User: The target is Vacuolar protein sorting-associated protein 9A-like from flowering plants, possibly just one domain of it: MEGSSPSAPPLAWHHFLDRMRHPSAADLVRSIKSFVVSFSNAAPDPEKDSAAVQEFLANMEAAFRAHTLWAGSSEEELENAGEVIFLYPLQL

The starting binder is a nanobody: DVQLVESGGGLVQAGGSLRVSCAASGRTFTIAAMGWFRQAPGKEREFVAAIELLDGNTYYADSVKGRFTISRDSAKNTVYLQMNSLKPEDTAVYYCAADTNYFGFDYGDESTYKYWGQGTQVTVSS

Backbone model:
């Protein structure tokens, strides 16, 4: 993992975002935004929130892996996508 | 987890109306969508309706379109099924289900839903 600034997304995120703007990814984007909104509205609970976030990230990775736009992506790329999405949710 | 409790079932005359409710508790922020299924005696459980909790998009089985309406409360932890123009063939146990996957988009498929209620009986007499 490169040491990118939290205030600016890394270049790899811009390429990832471009694929997410494709119409065939619309359901994926909607689901991600839905979770982020629901999570943000819930009362904080660090231990239980971590479990919910990890479950969501696992489901998201499986969905990206199954999607043609992300065919052939490495395990590292898909894991990094989860981290970046929660750092930069407003860019969706 | 999530717990689901149905209520509002009962006996109603054909042509009548009934509303069933499903209250979700526990980690309700993890729920992406909620649905209703029903099972008549001797038959397989079948899809009735579903609603996406954030956006409010609704989905219906053909057999209930125009007669049944799914809705949610403002807190998005309770869903309702308003059943109008009831027929004897609507007699069934009605089950509430919750989808916490966010990426299972076939709401008519039981495998989309991780959590299930115990069911509430709806009986439509002729």
């Amino acid at each position: 993992m490169e040491g990118s600034s939290p205030s600016a997304p890394p270049l790899a995120w811009h390429h990832f975002l471009d694929r997410m703007r494709h119409p065939s990814a619309a359901d994926l984007v909607r689901s991600i935004k839905s979770f982020v909104v629901s999570f943000s509205n819930a009362a904080p609970d660090p231990e239980k929130d971590s479990a919910a976030v990890q479950e969501f990230l696992a489901n998201m990775e499986a969905a990206f892996r199954a999607h043609t736009l992300w065919a052939g992506s490495s395990e590292e790329e898909l894991e990094n996508a989860g981290e970046v999405i929660f750092l930069y949710p407003l860019q969706l | 987890d999530v717990q689901l409790v149905e209520s509002g079932g009962g006996l109603v005359q054909a042509g009548g109306s009934l509303r069933v409710s499903c209250a979700a508790s526990g980690r309700t922020f993890t729920i992406a969508a909620m649905g209703w299924f029903r099972q008549a005696p001797g038959k397989e459980r079948e899809f009735v309706a579903a609603i996406e909790l954030l956006d409010g998009n609704t989905y219906y089985a053909d057999s209930v379109k125009g007669r049944f309406t799914i809705s949610r409360d403002s807190a998005k932890n309770t869903v309702y099924l308003q059943m109008n123009s009831l027929k004897p063939e609507d007699t069934a146990v009605y089950y509430c289900a919750a989808d916490t996957n966010y990426f299972g988009f076939d709401y008519g498929d039981e495998s989309t839903y991780k959590y299930w209620g115990q069911g509430t009986q709806v009986t439509v007499s002729s």

Where do they meet?

Reply: On a mostly helical surface of the target. Numbering runs sequentially along each chain, without an antibody scheme. The binder's CDR1 lies near target Phe39, Ala42, Lys48 and Ala52, its CDR2 near Arg30 and Ser34, and its CDR3 against a stretch that includes Ser31, Phe35, Phe56 and Asn59. All structures and binding outcomes here are computed, and none is measured. Each mutant is compared with the parent, meaning the best design so far.

User: What does Phe103Trp do in the binder's CDR3?

Reply: Computed binding goes down sharply. Phe103 sits among target Leu28, Ser31, Ile32, Phe56, Asn59, Met60 and Ala63, a largely hydrophobic pocket. The mutant has no reliable pose, so its contacts are unknown, but the larger indole may not fit.

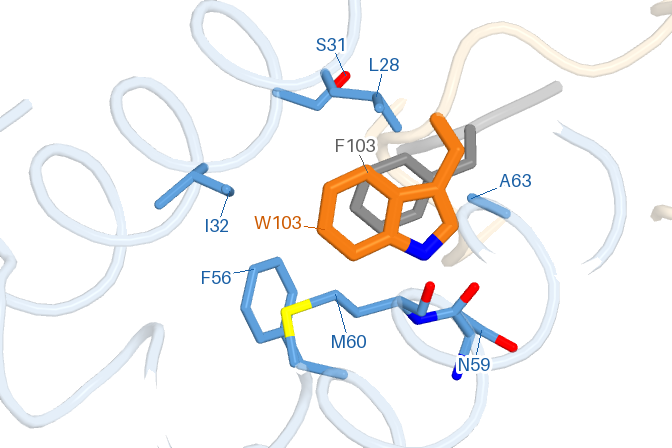
Phe103Trp near target Leu28, Ile32, Phe56 and Met60, with the old side chain gray, the new one orange and target residues blue. Dashes in these pictures mark polar contacts in a single prediction; the description keeps to bonds found in a majority of the models.

User: And Phe29Tyr, in CDR1?

Reply: Computed binding goes up, and this mutant becomes the parent. Tyr29 keeps the phenylalanine's packing on target Phe39, Ala42 and Ala52, adds Phe35, Ser38 and Asp49, and hydrogen-bonds to Asp49. The hydroxyl seems to suit a spot where a hydrophobic patch borders an acid. Binder Arg27 also gains a salt bridge to Asp49 and binder Thr100 a hydrogen bond to target Glu55, though CDR2 and CDR3 each lose a little packing.

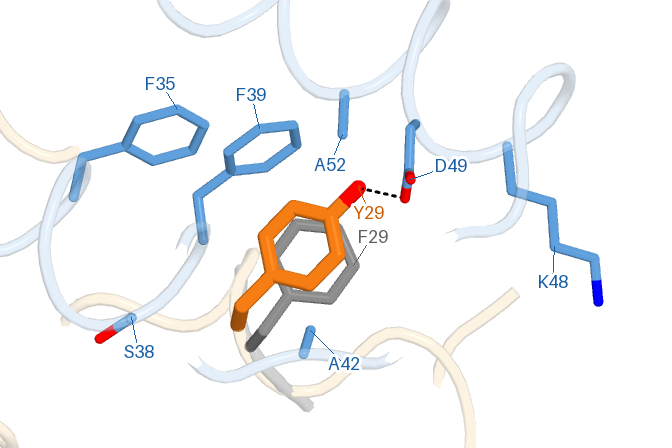
Phe29Tyr with target Phe35, Phe39, Ala42, Asp49 and Ala52.

User: What about Phe103Asp?

Reply: It brings a large drop in computed binding, with no dependable pose. Replacing the ring with a short carboxylate would leave the pocket underfilled and put a charge among nonpolar side chains, which is probably costly.

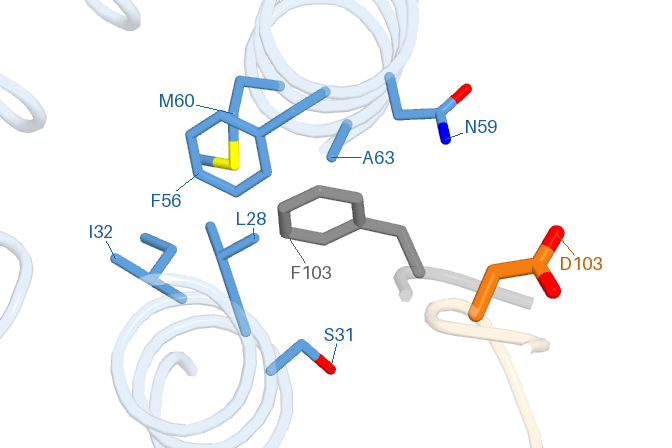
Phe103Asp with target Leu28, Ile32, Phe56 and Met60.

User: Next door, how does Tyr102Leu fare?

Reply: Computed binding goes far down. The parent's Tyr102 lies against target Ser34, Phe35 and Phe56, and its backbone hydrogen-bonds to Ser31. The mutant cannot be placed with confidence. Leucine is hydrophobic, but may lack the broad, flat face this surface needs.

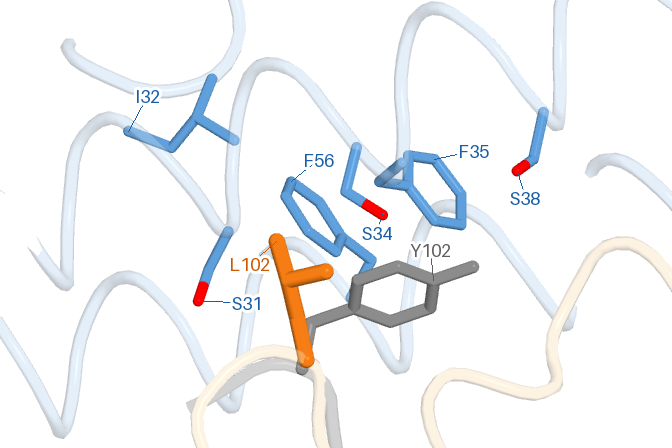
Tyr102Leu laid onto the parent's pose, with target Ser31, Ser34, Phe35 and Phe56.

User: What happens with Phe103Met?

Reply: Computed binding goes down. Met103 touches the same target residues as phenylalanine, while binder Tyr29 loses its contact with target Phe35 and new hydrogen bonds form to target Ser34 and Ser38. The contacts alone don't explain the loss; a flexible chain may fill the pocket less snugly than a rigid ring.

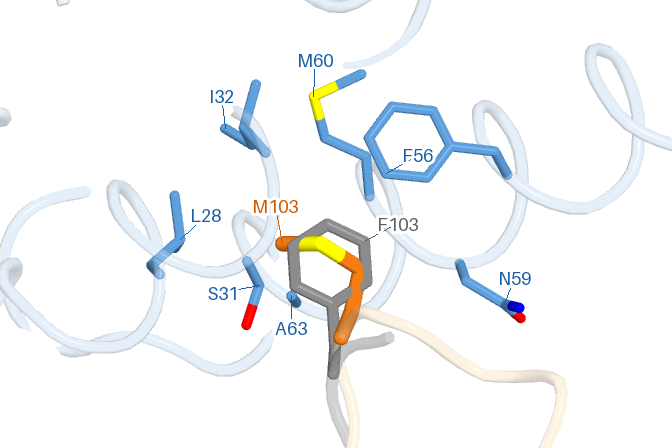
Phe103Met with target Leu28, Ile32, Phe56 and Met60.

User: And Asn101Pro, also in CDR3?

Reply: A steep fall in computed binding follows. Asn101 rests on target Asn59, and the mutant yields no trustworthy pose. Proline removes a polar side chain and restricts the backbone, which could disturb the loop carrying Tyr102 and Phe103.

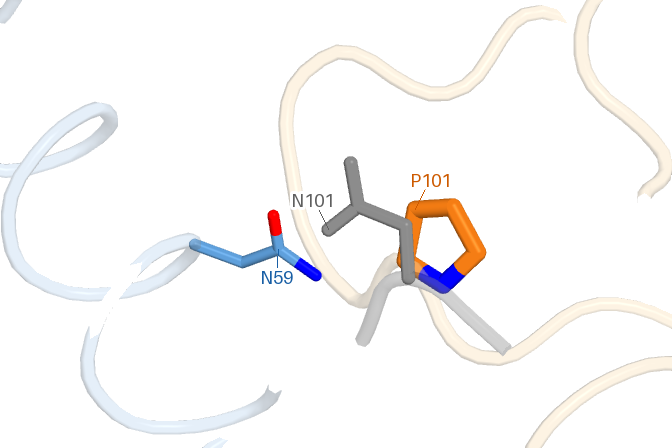
Asn101Pro laid onto the parent's pose, with target Asn59.

User: What does Tyr29Gln do?

Reply: It takes computed binding down. Gln29 still touches target Phe39 and Ala42, but gives up Phe35, Ser38, Ala52 and the hydrogen bond to Asp49. Binder Arg27 loses its salt bridge to Asp49 too. Glutamine can form hydrogen bonds, but apparently cannot cover this patch as the ring does.

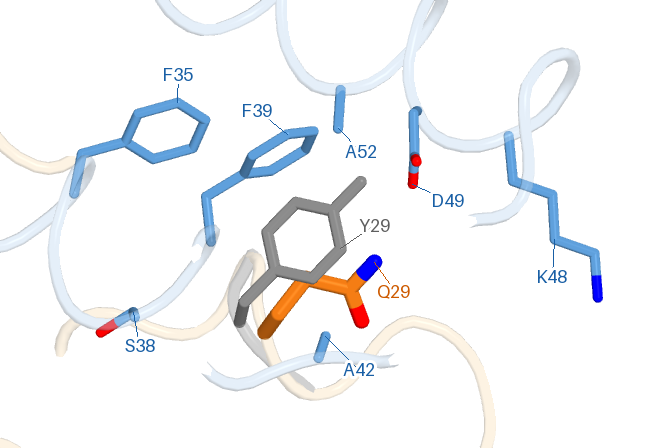
Tyr29Gln with target Phe35, Phe39, Ala42, Asp49 and Ala52.

User: How about Phe103Ile?

Reply: Computed binding goes down a long way, and no convincing pose emerges. Isoleucine is shorter than phenylalanine and branches close to the backbone, so it may not reach into the pocket. Being hydrophobic seems insufficient here.

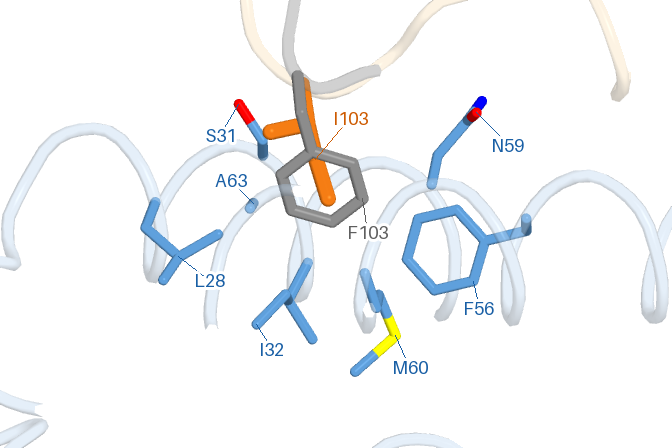
Phe103Ile with target Leu28, Ile32, Phe56 and Met60.

User: And Asn101His?

Reply: Computed binding stays about level, so the parent is retained. His101 still lies against target Asn59 and adds a hydrogen bond to it through its own backbone. Elsewhere, some packing is gained, while the links from binder Arg27 to target Asp49 and binder Thr100 to target Glu55 are lost. These changes may cancel.

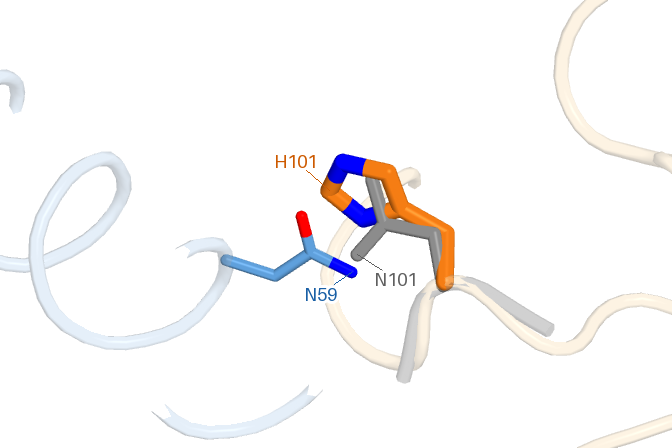
Asn101His with target Asn59.

User: Over in CDR2, what about Leu54Gln?

Reply: Computed binding goes up, making this the new parent. Leu54 only packs against target Ser34; Gln54 keeps that contact and adds a hydrogen bond to target Ser38. An amide plausibly suits this serine-lined face of the helix better than a purely nonpolar side chain.

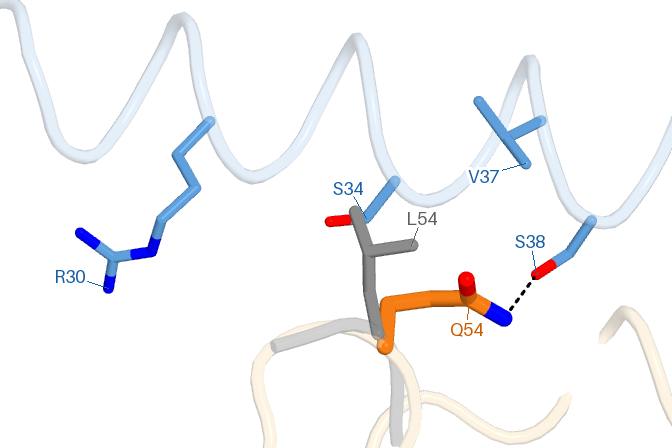
Leu54Gln with target Arg30, Ser34, Val37 and Ser38.

User: What comes of Tyr102Trp?

Reply: There is little change in computed binding, and Tyr102 stays. Trp102 preserves the backbone hydrogen bond to target Ser31 and the packing on Ser34, Phe35 and Phe56. It also reaches Ser38, while binder Tyr29 loses its packing on Phe35 and Ser38. The larger ring seems to fit, partly by taking over its neighbor's surface.

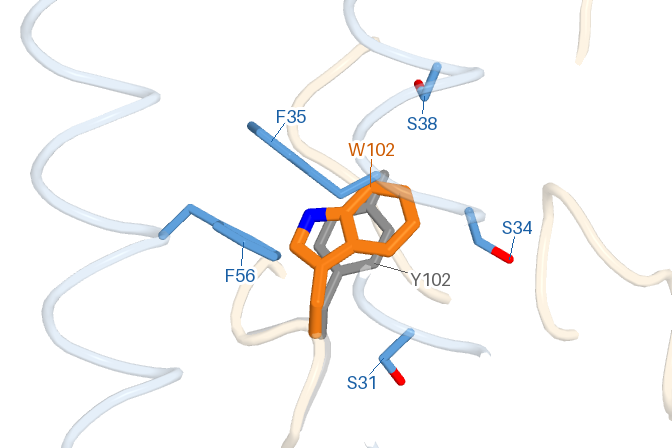
Tyr102Trp with target Ser31, Ser34, Phe35, Ser38 and Phe56.

User: And the CDR2 charge reversal, Glu52Arg?

Reply: Computed binding goes up, and the substitution is carried forward. Glu52 forms a salt bridge with target Arg30 in the starting design, but only grazes it in the current parent. Arg52 puts a positive charge near Arg30, normally unfavorable, and binder Asp55 loses its own salt bridge there. Meanwhile binder Gln54 shifts from target Ser34 to Ser31, hydrogen-bonding to both its side chain and its backbone. That rearrangement may help, but Arg52's own contacts don't account for the gain.

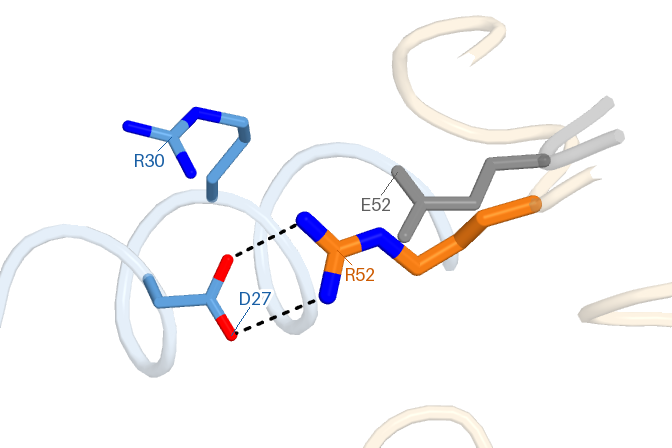
Glu52Arg with target Asp27 and Arg30.

User: What about Tyr29Lys?

Reply: Computed binding goes down heavily. Lys29 forms a salt bridge with target Asp49 and hydrogen bonds with Ser38 and the backbone of Ala43. It still touches Phe39 and Ala42, but no longer packs on Phe35, Ser38 or Ala52. As with glutamine, the missing ring is the likely problem, and a charge pair does not make up for it.

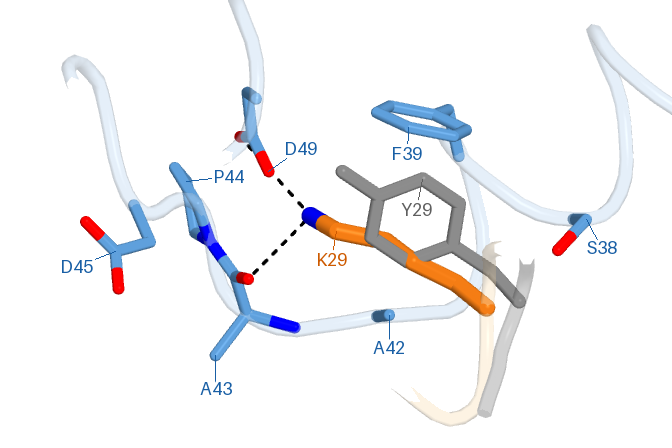
Tyr29Lys with target Ser38, Phe39, Ala42, Ala43 and Asp49.

User: How does Asn101Leu do?

Reply: The result is a large loss of computed binding. Leu101 hardly reaches target Asn59, and binder Arg27 trades its hydrogen bond to the backbone of target Lys48 for a salt bridge with Asp49. Since histidine is tolerated and proline and leucine are not, this position may need a polar side chain opposite the target's amide.

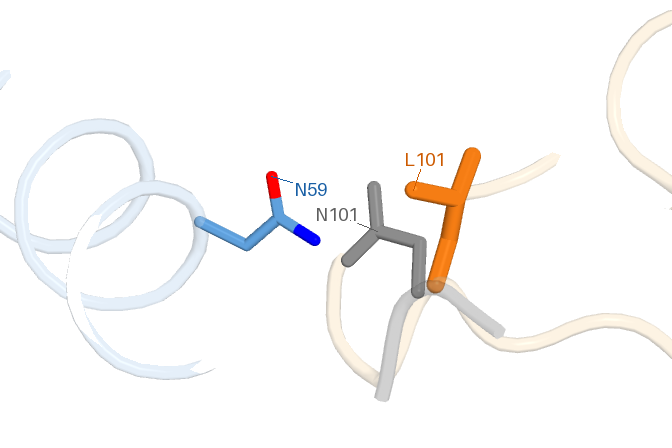
Asn101Leu with target Asn59.

User: What does Tyr102Trp do now that the parent has Arg52?

Reply: Computed binding again holds roughly steady, and the parent stands. Trp102 contacts the same residues as tyrosine: target Ser31, Ser34, Phe35 and Phe56. Binder Gln54 moves its hydrogen bonds from Ser31 to target Arg30 and the backbone of target Asp27. Either ring appears to serve, and Gln54 seems not to depend on one particular partner.

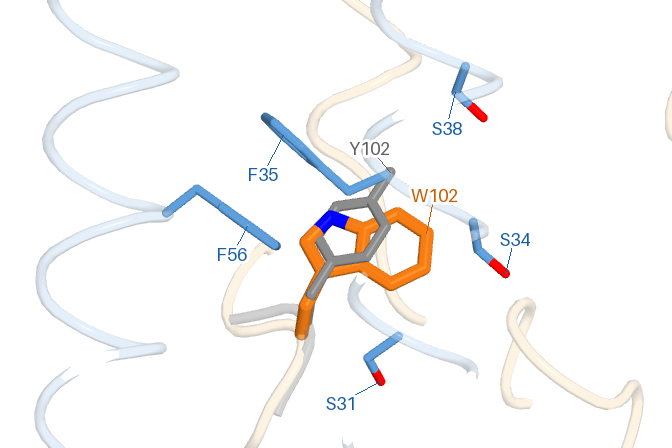
Tyr102Trp in the Arg52 parent, with target Ser31, Ser34, Phe35 and Phe56.

User: And Phe103Asn?

Reply: It sends computed binding far down and leaves no credible pose. Asparagine lacks aspartate's charge but is similarly small and polar, so charge alone is unlikely to explain why the pocket tolerates neither.

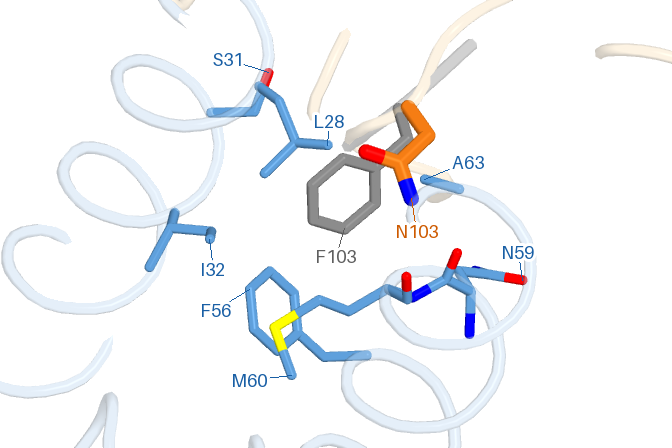
Phe103Asn laid onto the parent's pose, with target Leu28, Ile32, Phe56 and Met60.

User: What about Arg52Lys?

Reply: Computed binding is essentially unchanged, and Arg52 is kept. Where arginine sits near target Arg30, lysine makes no consistent contact with the target. This suggests that the earlier gain does not rely on a specific contact made by arginine.

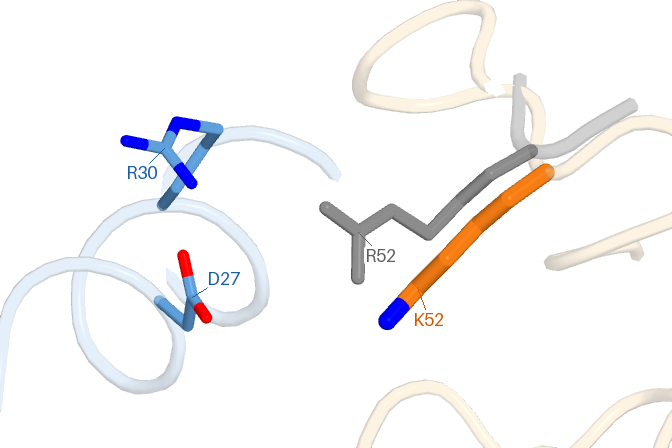
Arg52Lys with target Asp27 and Arg30.

User: And Phe103Tyr?

Reply: Computed binding goes down sharply. Tyr103 touches target Asp27, Leu28 and Ala63, but loses Ser31, Ile32, Phe56, Asn59 and Met60. Binder Asn101 also comes away from Asn59. The pocket probably cannot accommodate the added hydroxyl, so the ring settles in a different position.

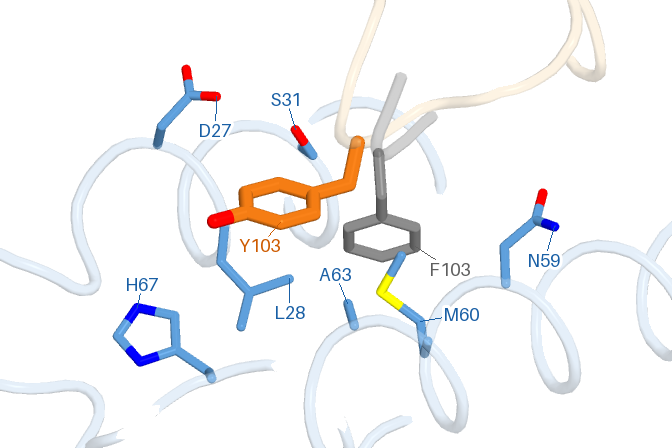
Phe103Tyr with target Asp27, Leu28, Asn59, Met60 and Ala63.

User: Which design comes out best overall?

Reply: The one carrying Phe29Tyr, Leu54Gln and Glu52Arg. Its computed binding is far above that of the starting design, although confidence in the predicted interface is only moderate.

Its sequence is: DVQLVESGGGLVQAGGSLRVSCAASGRTYTIAAMGWFRQAPGKEREFVAAIRLQDGNTYYADSVKGRFTISRDSAKNTVYLQMNSLKPEDTAVYYCAADTNYFGFDYGDESTYKYWGQGTQVTVSS

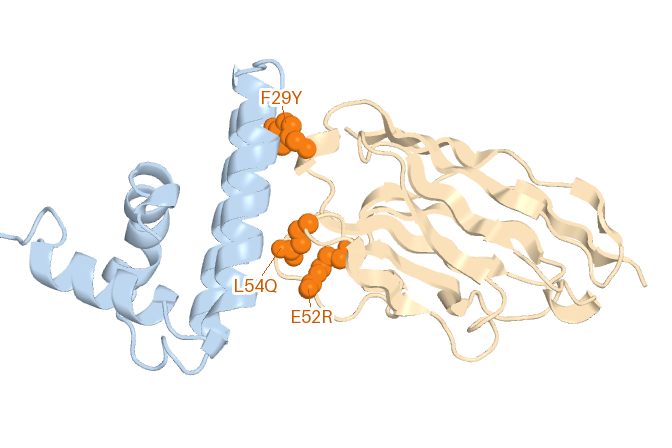
The final complex, with the target pale blue, the binder pale orange and the side chains that differ from the start as orange spheres.

User: So what does this target want from a binder?

Reply: The predictions favor an interface carried by aromatic side chains at binder positions 29, 102 and 103. Position 103 is the strictest: phenylalanine in the pocket lined by target Leu28, Ile32, Phe56 and Met60 beats every alternative tried, whether larger, aliphatic or polar. Position 102 takes tyrosine or tryptophan against target Phe35 and Phe56. Position 29 does best with tyrosine, which covers target Phe35, Phe39 and Ala52 while hydrogen-bonding to Asp49.

Around those rings, the predictions favor polar residues: asparagine or histidine at 101 beside target Asn59, and glutamine at 54 along the serine-lined helix. At 52, arginine does better than glutamate and lysine matches arginine, for reasons that remain unclear. Binder Asp1 and Arg27 also meet target Lys48, and binder Thr100 and Lys114 meet target Glu55, but no substitution tests them.

The changes to avoid, on these predictions, are replacing Phe103, putting leucine at 102, putting leucine or proline at 101, and trading the ring at 29 for a flexible polar chain, even one that gains a salt bridge.